Designing an antibody Fv against a bacterial microcompartment protein

The target belongs to the bacterial microcompartment protein family, and the binder is an antibody Fv. The site combines a helix, carrying both hydrophobic and charged side chains, with neighboring loops and strands. All structures and binding outcomes here are computed, and none has been measured.

Target sequence: MATQAIGILETKGLIALVQGTDAMLKSANVEVAGPMTGVGSALVSVTIRGDVAAVKAAIETGADSASQHGEVVSAHVIARPHEDTETIIPHSQAAAKPAAKRSAK

Starting Fv: VH: EVQLVQSGAEVKKPGSSVKVSCKASGGDFSIDLFSWVRQAPGQGLEWMGGIIPLLEFENYAQKFQGRVTITADESTSTAYMELSSLRSEDTAVYYCARESMKDFSSDIWGQGTLVTVSS VL: NFMLTQPHSVSESPGKTVTISCTRSSGSIDDNFVYWYQQRPGSAPTTVIYRDDKLASGVPDRFSGSIDSSSNSASLTISGLKTEDEADYYCQSEEEDIVAKVFGGGTKLTVL

A model of the two together, with the target as the first chain:
């Protein structure tokens, strides 16, 4: 049927990402759409998928929760990802290097 | 109360594989970091790899890359470590450890699983 | 990659204070939490200190952890030493980018 929407949450540090992801999954009918990814400088990201309304609600809730535990670098929704949008999910296919930081200290 | 219970001791031949289980009770399994650590007789602790089920993320020590596979089954709250192409040097006690990311409590260790590799 | 260096052994008399050092070879000790584990012979490790300086449940408050940024090191301090403190002690930290845990080589504490 229709392609699901995608949400992307990116944080500095693992703790913020874990807390944000937990909030996203518990607050809306969404699921993780691939492994956590990260690229040097301690940036880590997760991708979720679901109905557009669910993804929007999840990203809002997840960003709020993550911000209480560290810096949220980006939070956005791709409402109608097409086959070409696979290149917009840049870290889901690469090995990730998550960083554990004391940013919440 | 949070606990980790590991599978029993195993005796293996060189070249075979072993899969050790780590059953978690209490806590929130999906958000925890599960690590696998081994200790050869008379030696120190050596990290092998870890998994965060929520994030679908796993990472391995360079030394074990290609021989170790770490997985988690959320429906049974069980983490697994499989080590292939066993050698006598792999004789060790294998531990799982669990760190909560939700409440930031102290990490907890399993009781250990002795794996003996001998011909 | 980095290493955590601990003394191979330390000894001290009952009632005294001992400090076990844990020096990080590269990267900052401040960027990742340090953990300390106690292991008695024949037993699994147990956590003594987590997240730099927090006592694990059931651990006496005569155990303490600290960080010294200037020497890029962590320390486990045990005051009022008891014979039951005789064990191996390991520090542990992480590589910043890959959640890879690194253990120190371990320190055998003897209480004479």
């Amino acid at each position: 049927m229709a392609t699901q929407a995608i949400g992307i949450l990116e944080t500095k540090g693992l703790i913020a990402l874990v807390q944000g992801t937990d909030a996203m999954l518990k607050s809306a009918n969404v699921e993780v759409a691939g492994p956590m990814t990260g690229v040097g400088s301690a940036l880590v990201s997760v991708t979720i998928r679901g109905d557009v309304a669910a993804v929007k609600a999840a990203i809002e809730t997840g960003a709020d929760s993550a911000s209480q535990h560290g810096e949220v670098v980006s939070a956005h929704v791709i409402a109608r990802p097409h086959e070409d949008t696979e290149t917009i999910i840049p870290h889901s296919q690469a090995a990730a290097k998550p960083a554990a930081k004391r940013s919440a200290k | 109360e949070v606990q980790l219970v590991q599978s029993g001791a195993e005796v293996k031949k060189p070249g075979s594989s072993v899969k050790v289980s780590c059953k978690a009770s209490g806590g929130d399994f999906s958000i925890d970091l599960f690590s696998w650590v081994r200790q050869a007789p008379g030696q120190g602790l050596e990290w092998m790899g870890g998994i965060i089920p929520l994030l679908e993320f796993e990472n391995y020590a360079q030394k074990f890359q290609g021989r170790v596979t770490i997985t988690a089954d959320e429906s049974t709250s069980t983490a697994y470590m499989e080590l292939s192409s066993l050698r006598s040097e792999d004789t060790a006690v294998y531990y799982c450890a669990r760190e909560s990311m939700k409440d930031f409590s102290s990490d907890i260790w399993g009781q250990g699983t002795l794996v003996t590799v001998s011909s | 990659n980095f290493m955590l260096t601990q003394p191979h052994s330390v000894s001290e008399s009952p009632g005294k204070t001992v400090t076990i050092s844990c020096t990080r070879s590269s990267g900052s000790i401040d960027d990742n939490f340090v953990y300390w584990y106690q292991q008695r012979p024949g037993s699994a490790p147990t956590t003594v200190i987590y997240r730099d300086d927090k006592l694990a449940s059931g651990v006496p408050d005569r155990f303490s952890g600290s960080i010294d940024s200037s020497s890029n090191s962590a320390s486990l301090t045990i005051s009022g030493l008891k014979t039951e403190d005789e064990a191996d002690y390991y520090c542990q930290s992480e590589e910043e980018d890959i959640v890879a845990k690194v253990f120190g080589g371990g320190t055998k504490l003897t209480v004479l």

Binder residues carry H: for heavy chain or L: for light chain, and unprefixed residues are the target's. Numbering is sequential along each chain, not an antibody scheme.

Initially, the heavy-chain loops cover the helix from L14 to K26 and reach P35 and M36, while the light chain meets the target's C-terminal tail, from K97 to K105. Each mutant is made from, and compared with, the working design: the best so far, beginning with this Fv.

H:L55W is predicted to impair binding severely. This CDR-H2 leucine nestles among L17, V18, T21 and M36, and its backbone hydrogen-bonds to that of M36. Tryptophan yields no reliable model of the complex, probably because its ring is too large for the space.

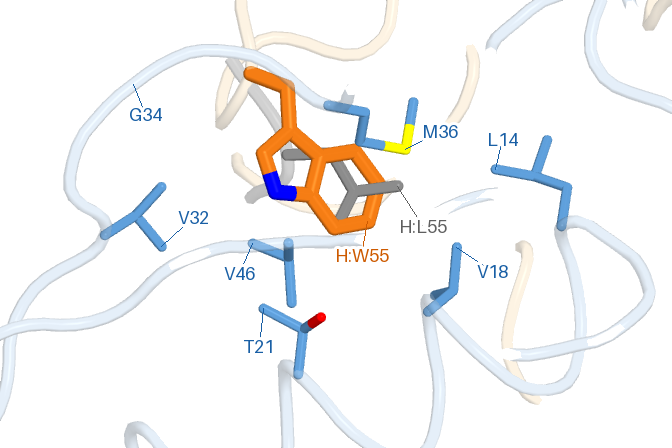
H:L55W, with the old side chain gray, the new one orange, and target residues including V18, T21 and M36 blue. Only one of the repeated predictions is pictured each time, with dashes for its possible hydrogen bonds; only those that persist from model to model count as bonds in the text.

L:I98V is computed to be neutral. The CDR-L3 isoleucine rests against K97, whereas the shorter valine only grazes A99 and A100. H:M101 also loses its backbone hydrogen bond to Q19, at no apparent net cost.

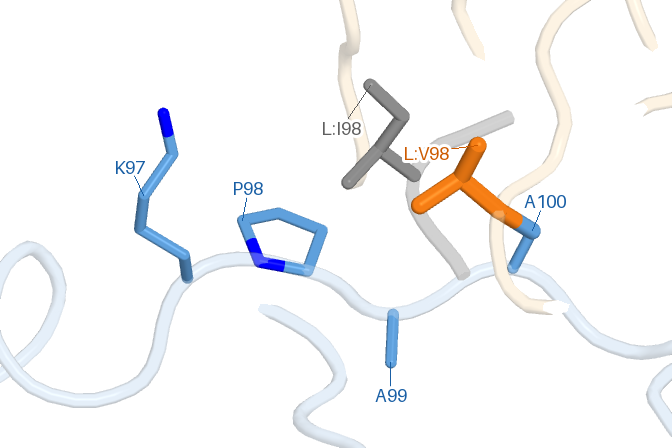
L:I98V beside target K97, P98, A99 and A100.

With L:F33Y, predicted binding hardly changes. The CDR-L1 phenylalanine lies against K105, while tyrosine merely brushes R102 and S103, and L:I98 picks up L14. These changes may be minor or may offset each other.

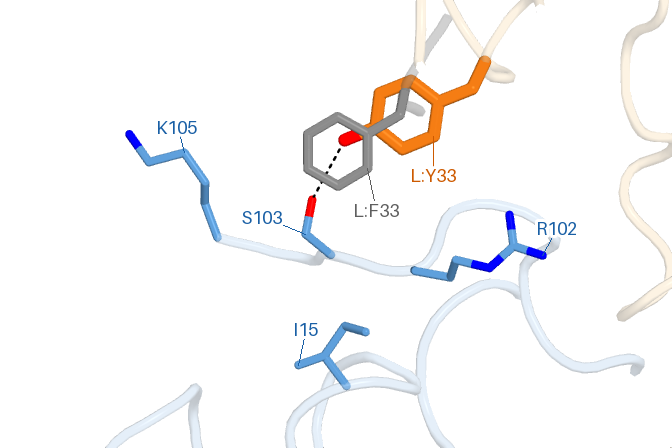
L:F33Y with target I15, R102, S103 and K105.

H:D28W is computed to be unfavorable. The CDR-H1 aspartate forms a salt bridge with K26 while sitting near the like-charged D22. The mutant cannot be placed dependably, but a bulky aromatic plausibly suits this charged patch poorly.

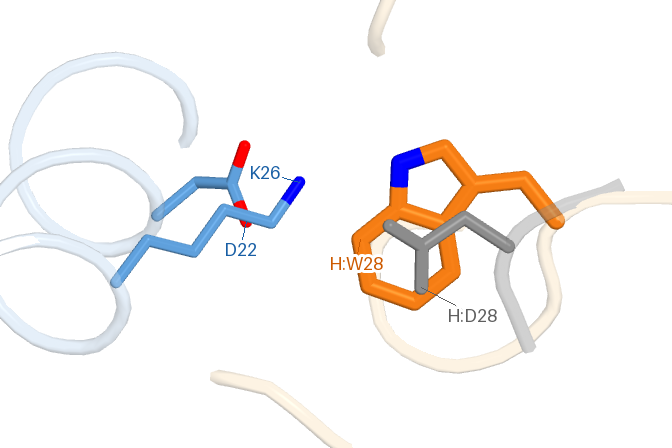
H:D28W near target D22 and K26.

H:F57L is predicted to impair binding greatly. This CDR-H2 phenylalanine contacts M36 and P98, and with leucine the binding geometry becomes uncertain. Both are hydrophobic, so the ring's reach and flat face, a good partner for methionine, probably matter.

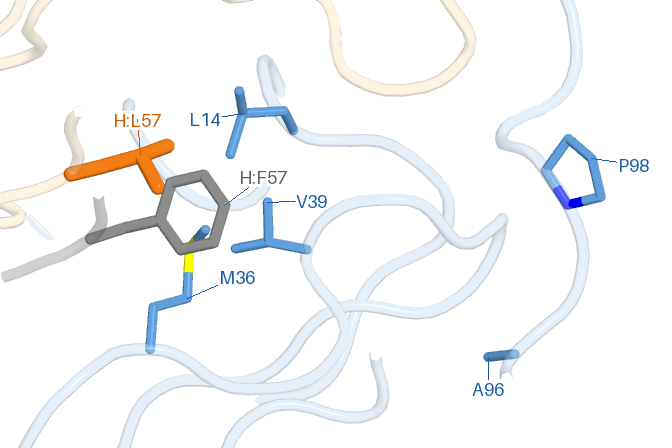
H:F57L among target L14, M36, V39 and P98.

L:N32D leaves predicted binding about level. In CDR-L1, a hydrogen bond to the A100 backbone gives way to a salt bridge with K101 and a backbone hydrogen bond to R102. The Fv shifts and L:F33 meets K101, yet the new tail contacts bring no net benefit.

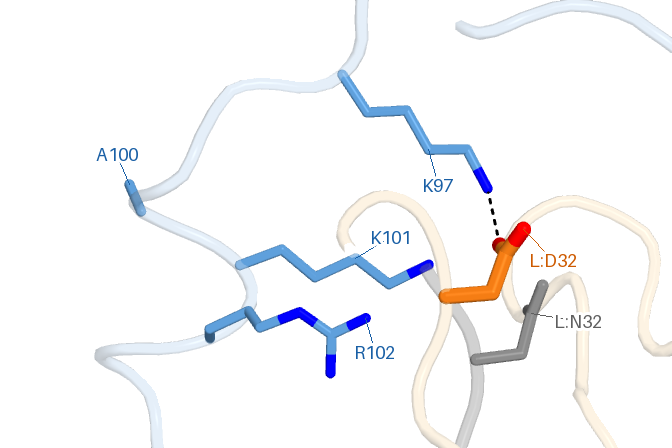
L:N32D alongside target K97, A100, K101 and R102.

H:F57W is computed to be unfavorable. No trustworthy arrangement emerges to replace the phenylalanine's packing with M36 and P98. Tryptophan costs less than leucine does here, suggesting that aromatic character helps but ring size also matters.

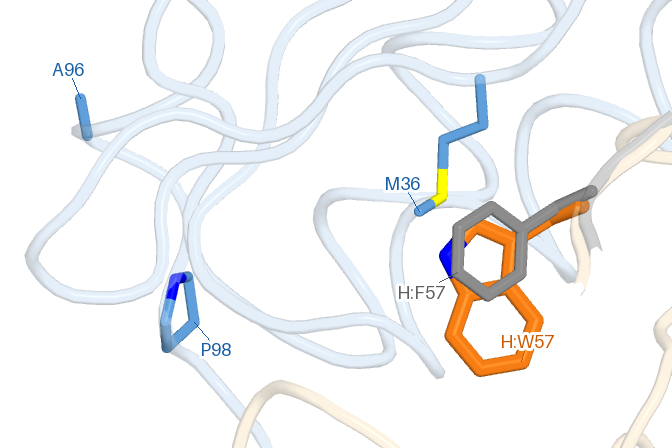
H:F57W with target M36, A96 and P98.

For H:L54H, the computed effect is strongly unfavorable. The CDR-H2 leucine lies along the helix against T21, D22 and L25. Histidine leaves the complex without a well-defined structure, perhaps because a rigid, polar ring cannot reproduce that aliphatic fit.

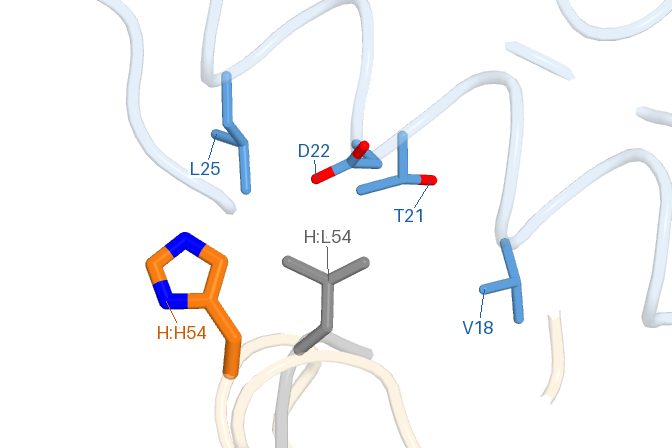
H:L54H facing target V18, T21, D22 and L25.

H:D28N makes little difference to predicted binding. Asparagine only skims D22 and K26, so losing the attraction to K26 may be balanced by losing the repulsion from D22. That points to bulk, more than lost charge, as tryptophan's problem here. The starting Fv remains the working design.

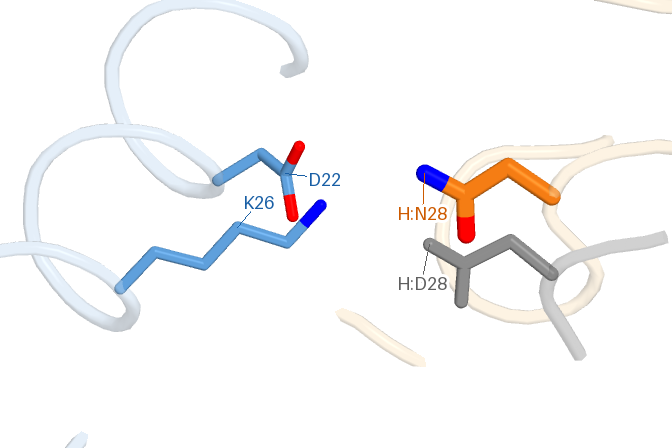
H:D28N next to target D22 and K26.

H:E56L is predicted to improve binding greatly and enters the working design. The CDR-H2 glutamate contacts P35, while leucine reaches V32 and G34 as well, and the Fv repositions. A nonpolar side chain likely suits this nonpolar loop, where a carboxylate would shed water without gaining a partner.

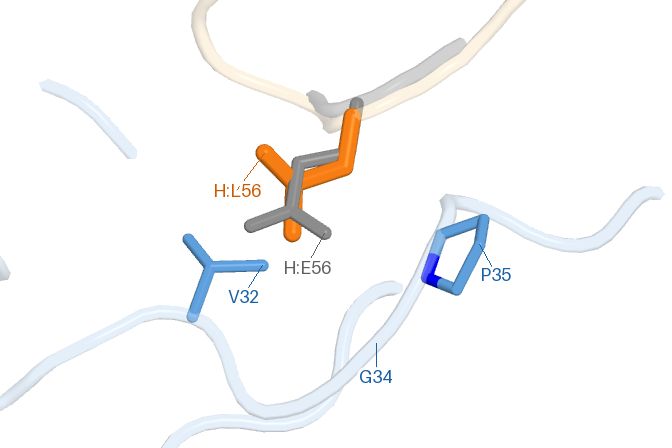
H:E56L against target V32, G34 and P35.

On that background, L:D97F is computed to be unfavorable. The CDR-L3 aspartate now sits against A42, and phenylalanine spreads over G13, S41, A42 and V44. However, H:M101 loses its contact with I15 and its backbone hydrogen bond to Q19, so the extra packing may come at CDR-H3's expense.

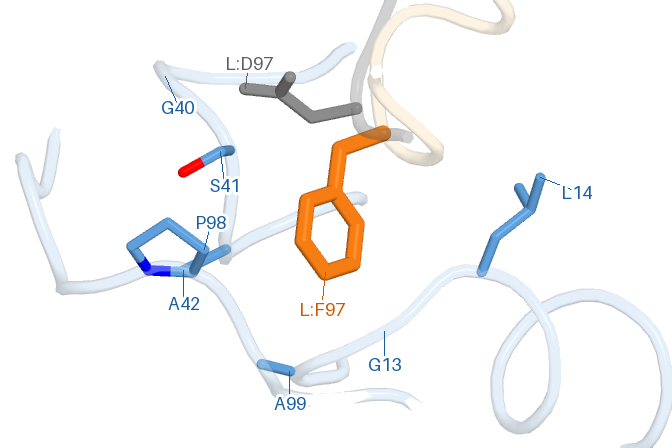
L:D97F near target G13, G40, S41 and A42.

L:E96D is predicted to impair binding. The CDR-L3 glutamate lies against G13 and L14 and hydrogen-bonds to the L14 backbone, which aspartate is probably too short to reach. The Fv moves, leaving aspartate in faint contact with A99, A100 and K101. H:F57, H:E99 and L:I29 gain tail contacts, but H:M101 loses its bond to Q19.

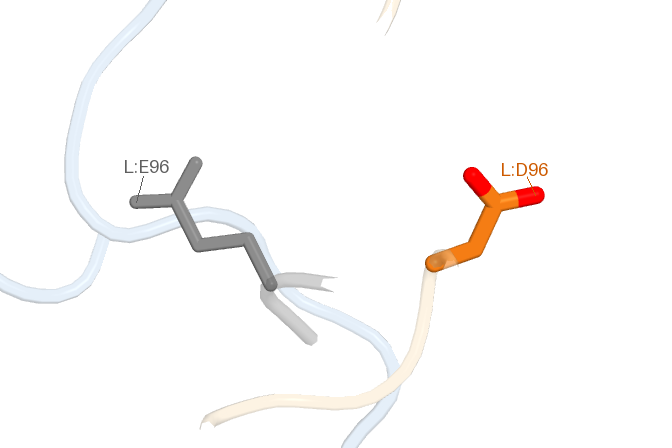
L:E96D, with the previous binder overlaid on the new pose and no target residue close enough to draw.

L:R51T is computed to be unfavorable. The CDR-L2 arginine only lightly touches I15, threonine keeps no consistent contact, and the Fv shifts. Losing so slight a contact does not fully explain the result.

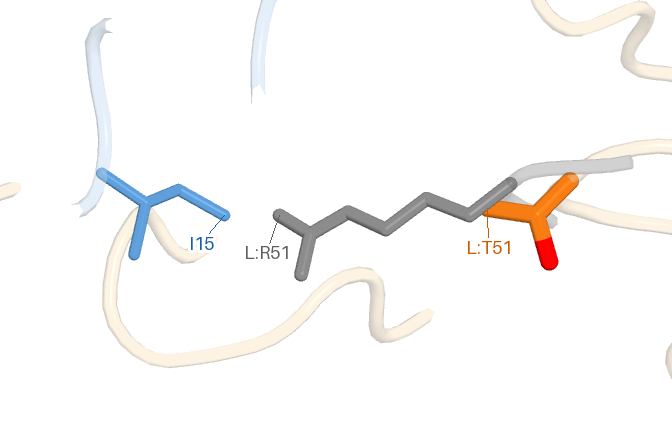
L:R51T with target I15.

L:F33H is computed to be favorable and is carried forward alongside H:E56L. In the current arrangement, neither phenylalanine nor histidine touches the target persistently. L:D97 gains contact with G40, so the benefit may be indirect. Tyrosine was tried before the Fv repositioned, which prevents a clean comparison.

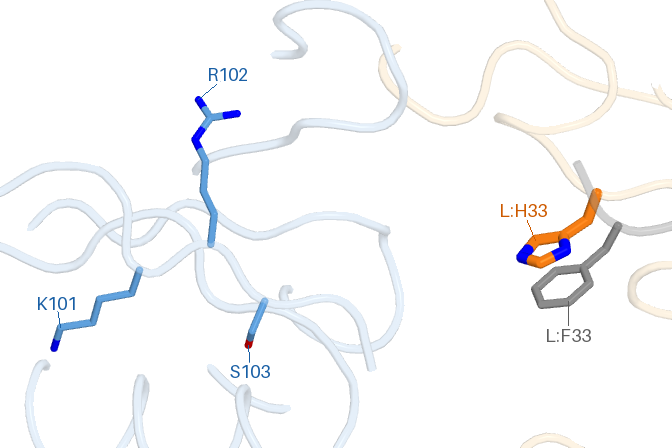
L:F33H with target K101, R102 and S103.

L:E94Q is predicted to impair binding. Neither side chain at this CDR-L3 position holds a target contact, but L:R51 loses its packing against I15. The charge might help organize the binder's own loops, although the contacts leave the cause open.

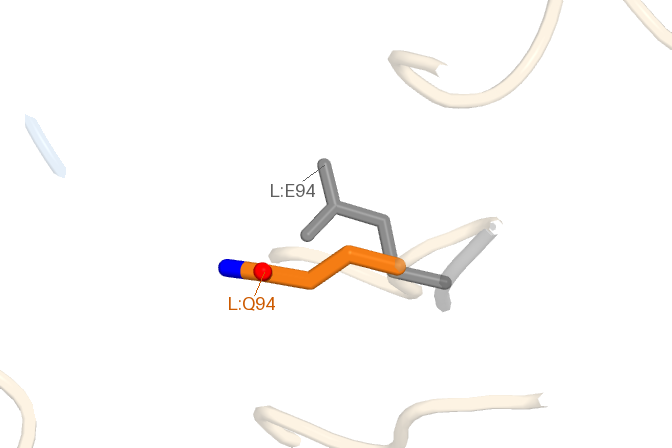
L:E94Q, with the previous binder superimposed on the new pose and no target residue within drawing range.

Predicted binding is essentially unchanged by H:F104V, which is not kept. The CDR-H3 phenylalanine contacts I15 and the target's histidine H69, while valine retains only I15. A smaller hydrophobic group seems sufficient here.

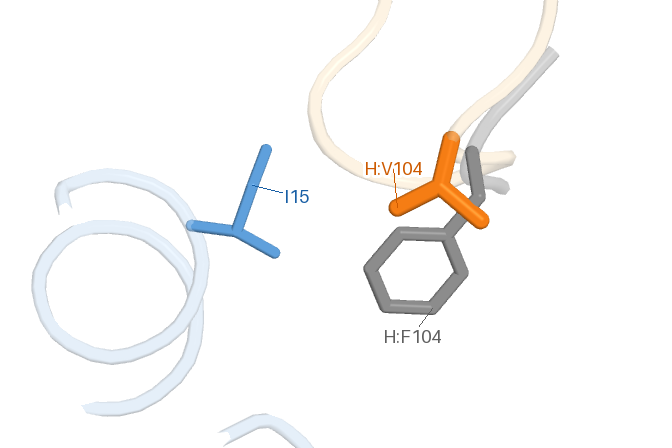
H:F104V beside target I15, with the previous binder overlaid on the new pose.

L:E96F is computed to be highly unfavorable. Phenylalanine contacts L14 and I15 but cannot make glutamate's hydrogen bond to the L14 backbone. The Fv shifts, and although H:L56 regains P35, L:R51 loses I15 and L:D97 loses both packing and hydrogen bonding with G40. Together with the aspartate mutant, this suggests a need for both length and a polar tip.

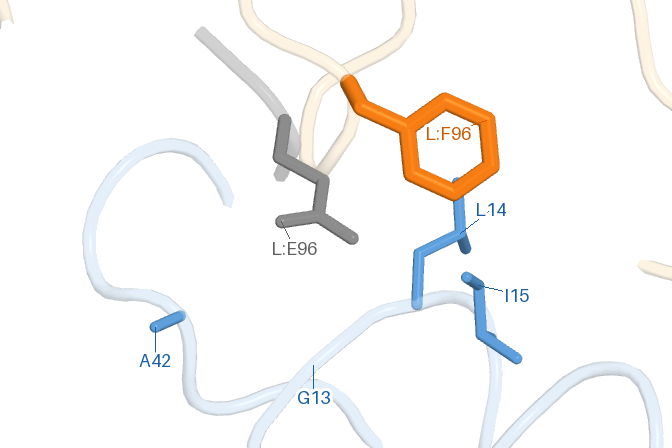
L:E96F among target G13, L14, I15 and A42.

H:I31T is predicted to improve binding and joins the working design. Both side chains contact V18 and D22 from CDR-H1, but H:K102 now gains packing against Q19 and a salt bridge with D22. The smaller, more polar threonine may be a better neighbor for that charged pair.

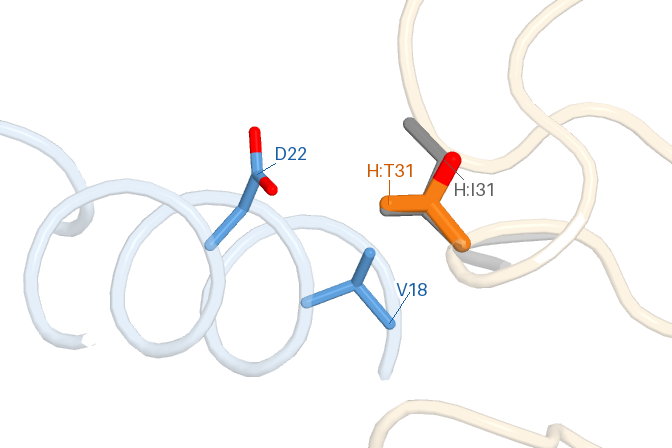
H:I31T facing target V18 and D22.

The best design overall is H:I31T + H:E56L + L:F33H, which is predicted to bind far better than the starting Fv.

Final Fv: VH: EVQLVQSGAEVKKPGSSVKVSCKASGGDFSTDLFSWVRQAPGQGLEWMGGIIPLLLFENYAQKFQGRVTITADESTSTAYMELSSLRSEDTAVYYCARESMKDFSSDIWGQGTLVTVSS VL: NFMLTQPHSVSESPGKTVTISCTRSSGSIDDNHVYWYQQRPGSAPTTVIYRDDKLASGVPDRFSGSIDSSSNSASLTISGLKTEDEADYYCQSEEEDIVAKVFGGGTKLTVL

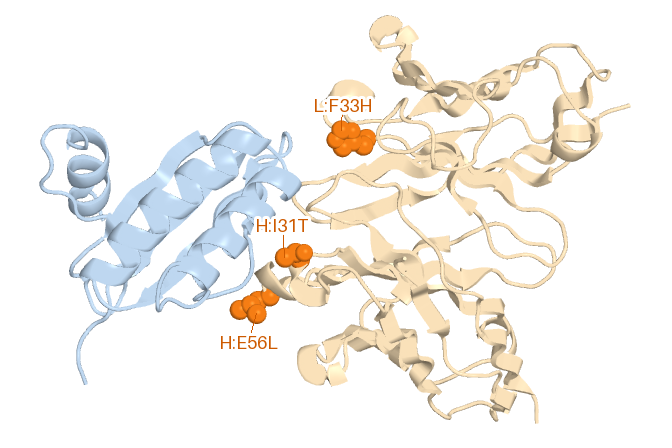
The whole final complex, with the target pale blue, the binder pale orange, and the side chains changed by H:I31T + H:E56L + L:F33H as orange spheres.

Against this target, the predictions favor a closely fitted hydrophobic CDR-H2: leucines at H:54 and H:55 on the helix around V18 and T21, leucine at H:56 by V32 and G34, and phenylalanine at H:57 on M36. H:I52 and H:M101 add nonpolar contact with L14, though neither is varied, and H:104 accepts phenylalanine or valine against I15.

Around that core, they favor well-placed polar groups: glutamate at L:96 reaching the L14 backbone, aspartate at L:97 bonding to the backbone of V39 and G40, and threonine at H:31, with H:K102 paired to D22. Histidine at L:33, arginine at L:51 and glutamate at L:94 are preferred despite little or no direct contact.

The predictions argue against tryptophan at H:28, H:55 or H:57, leucine at H:57, histidine at H:54, glutamate at H:56, shortening L:E96, and replacing L:E96 or L:D97 with phenylalanine. New contacts with the target's C-terminal tail bring no predicted gain in these mutants.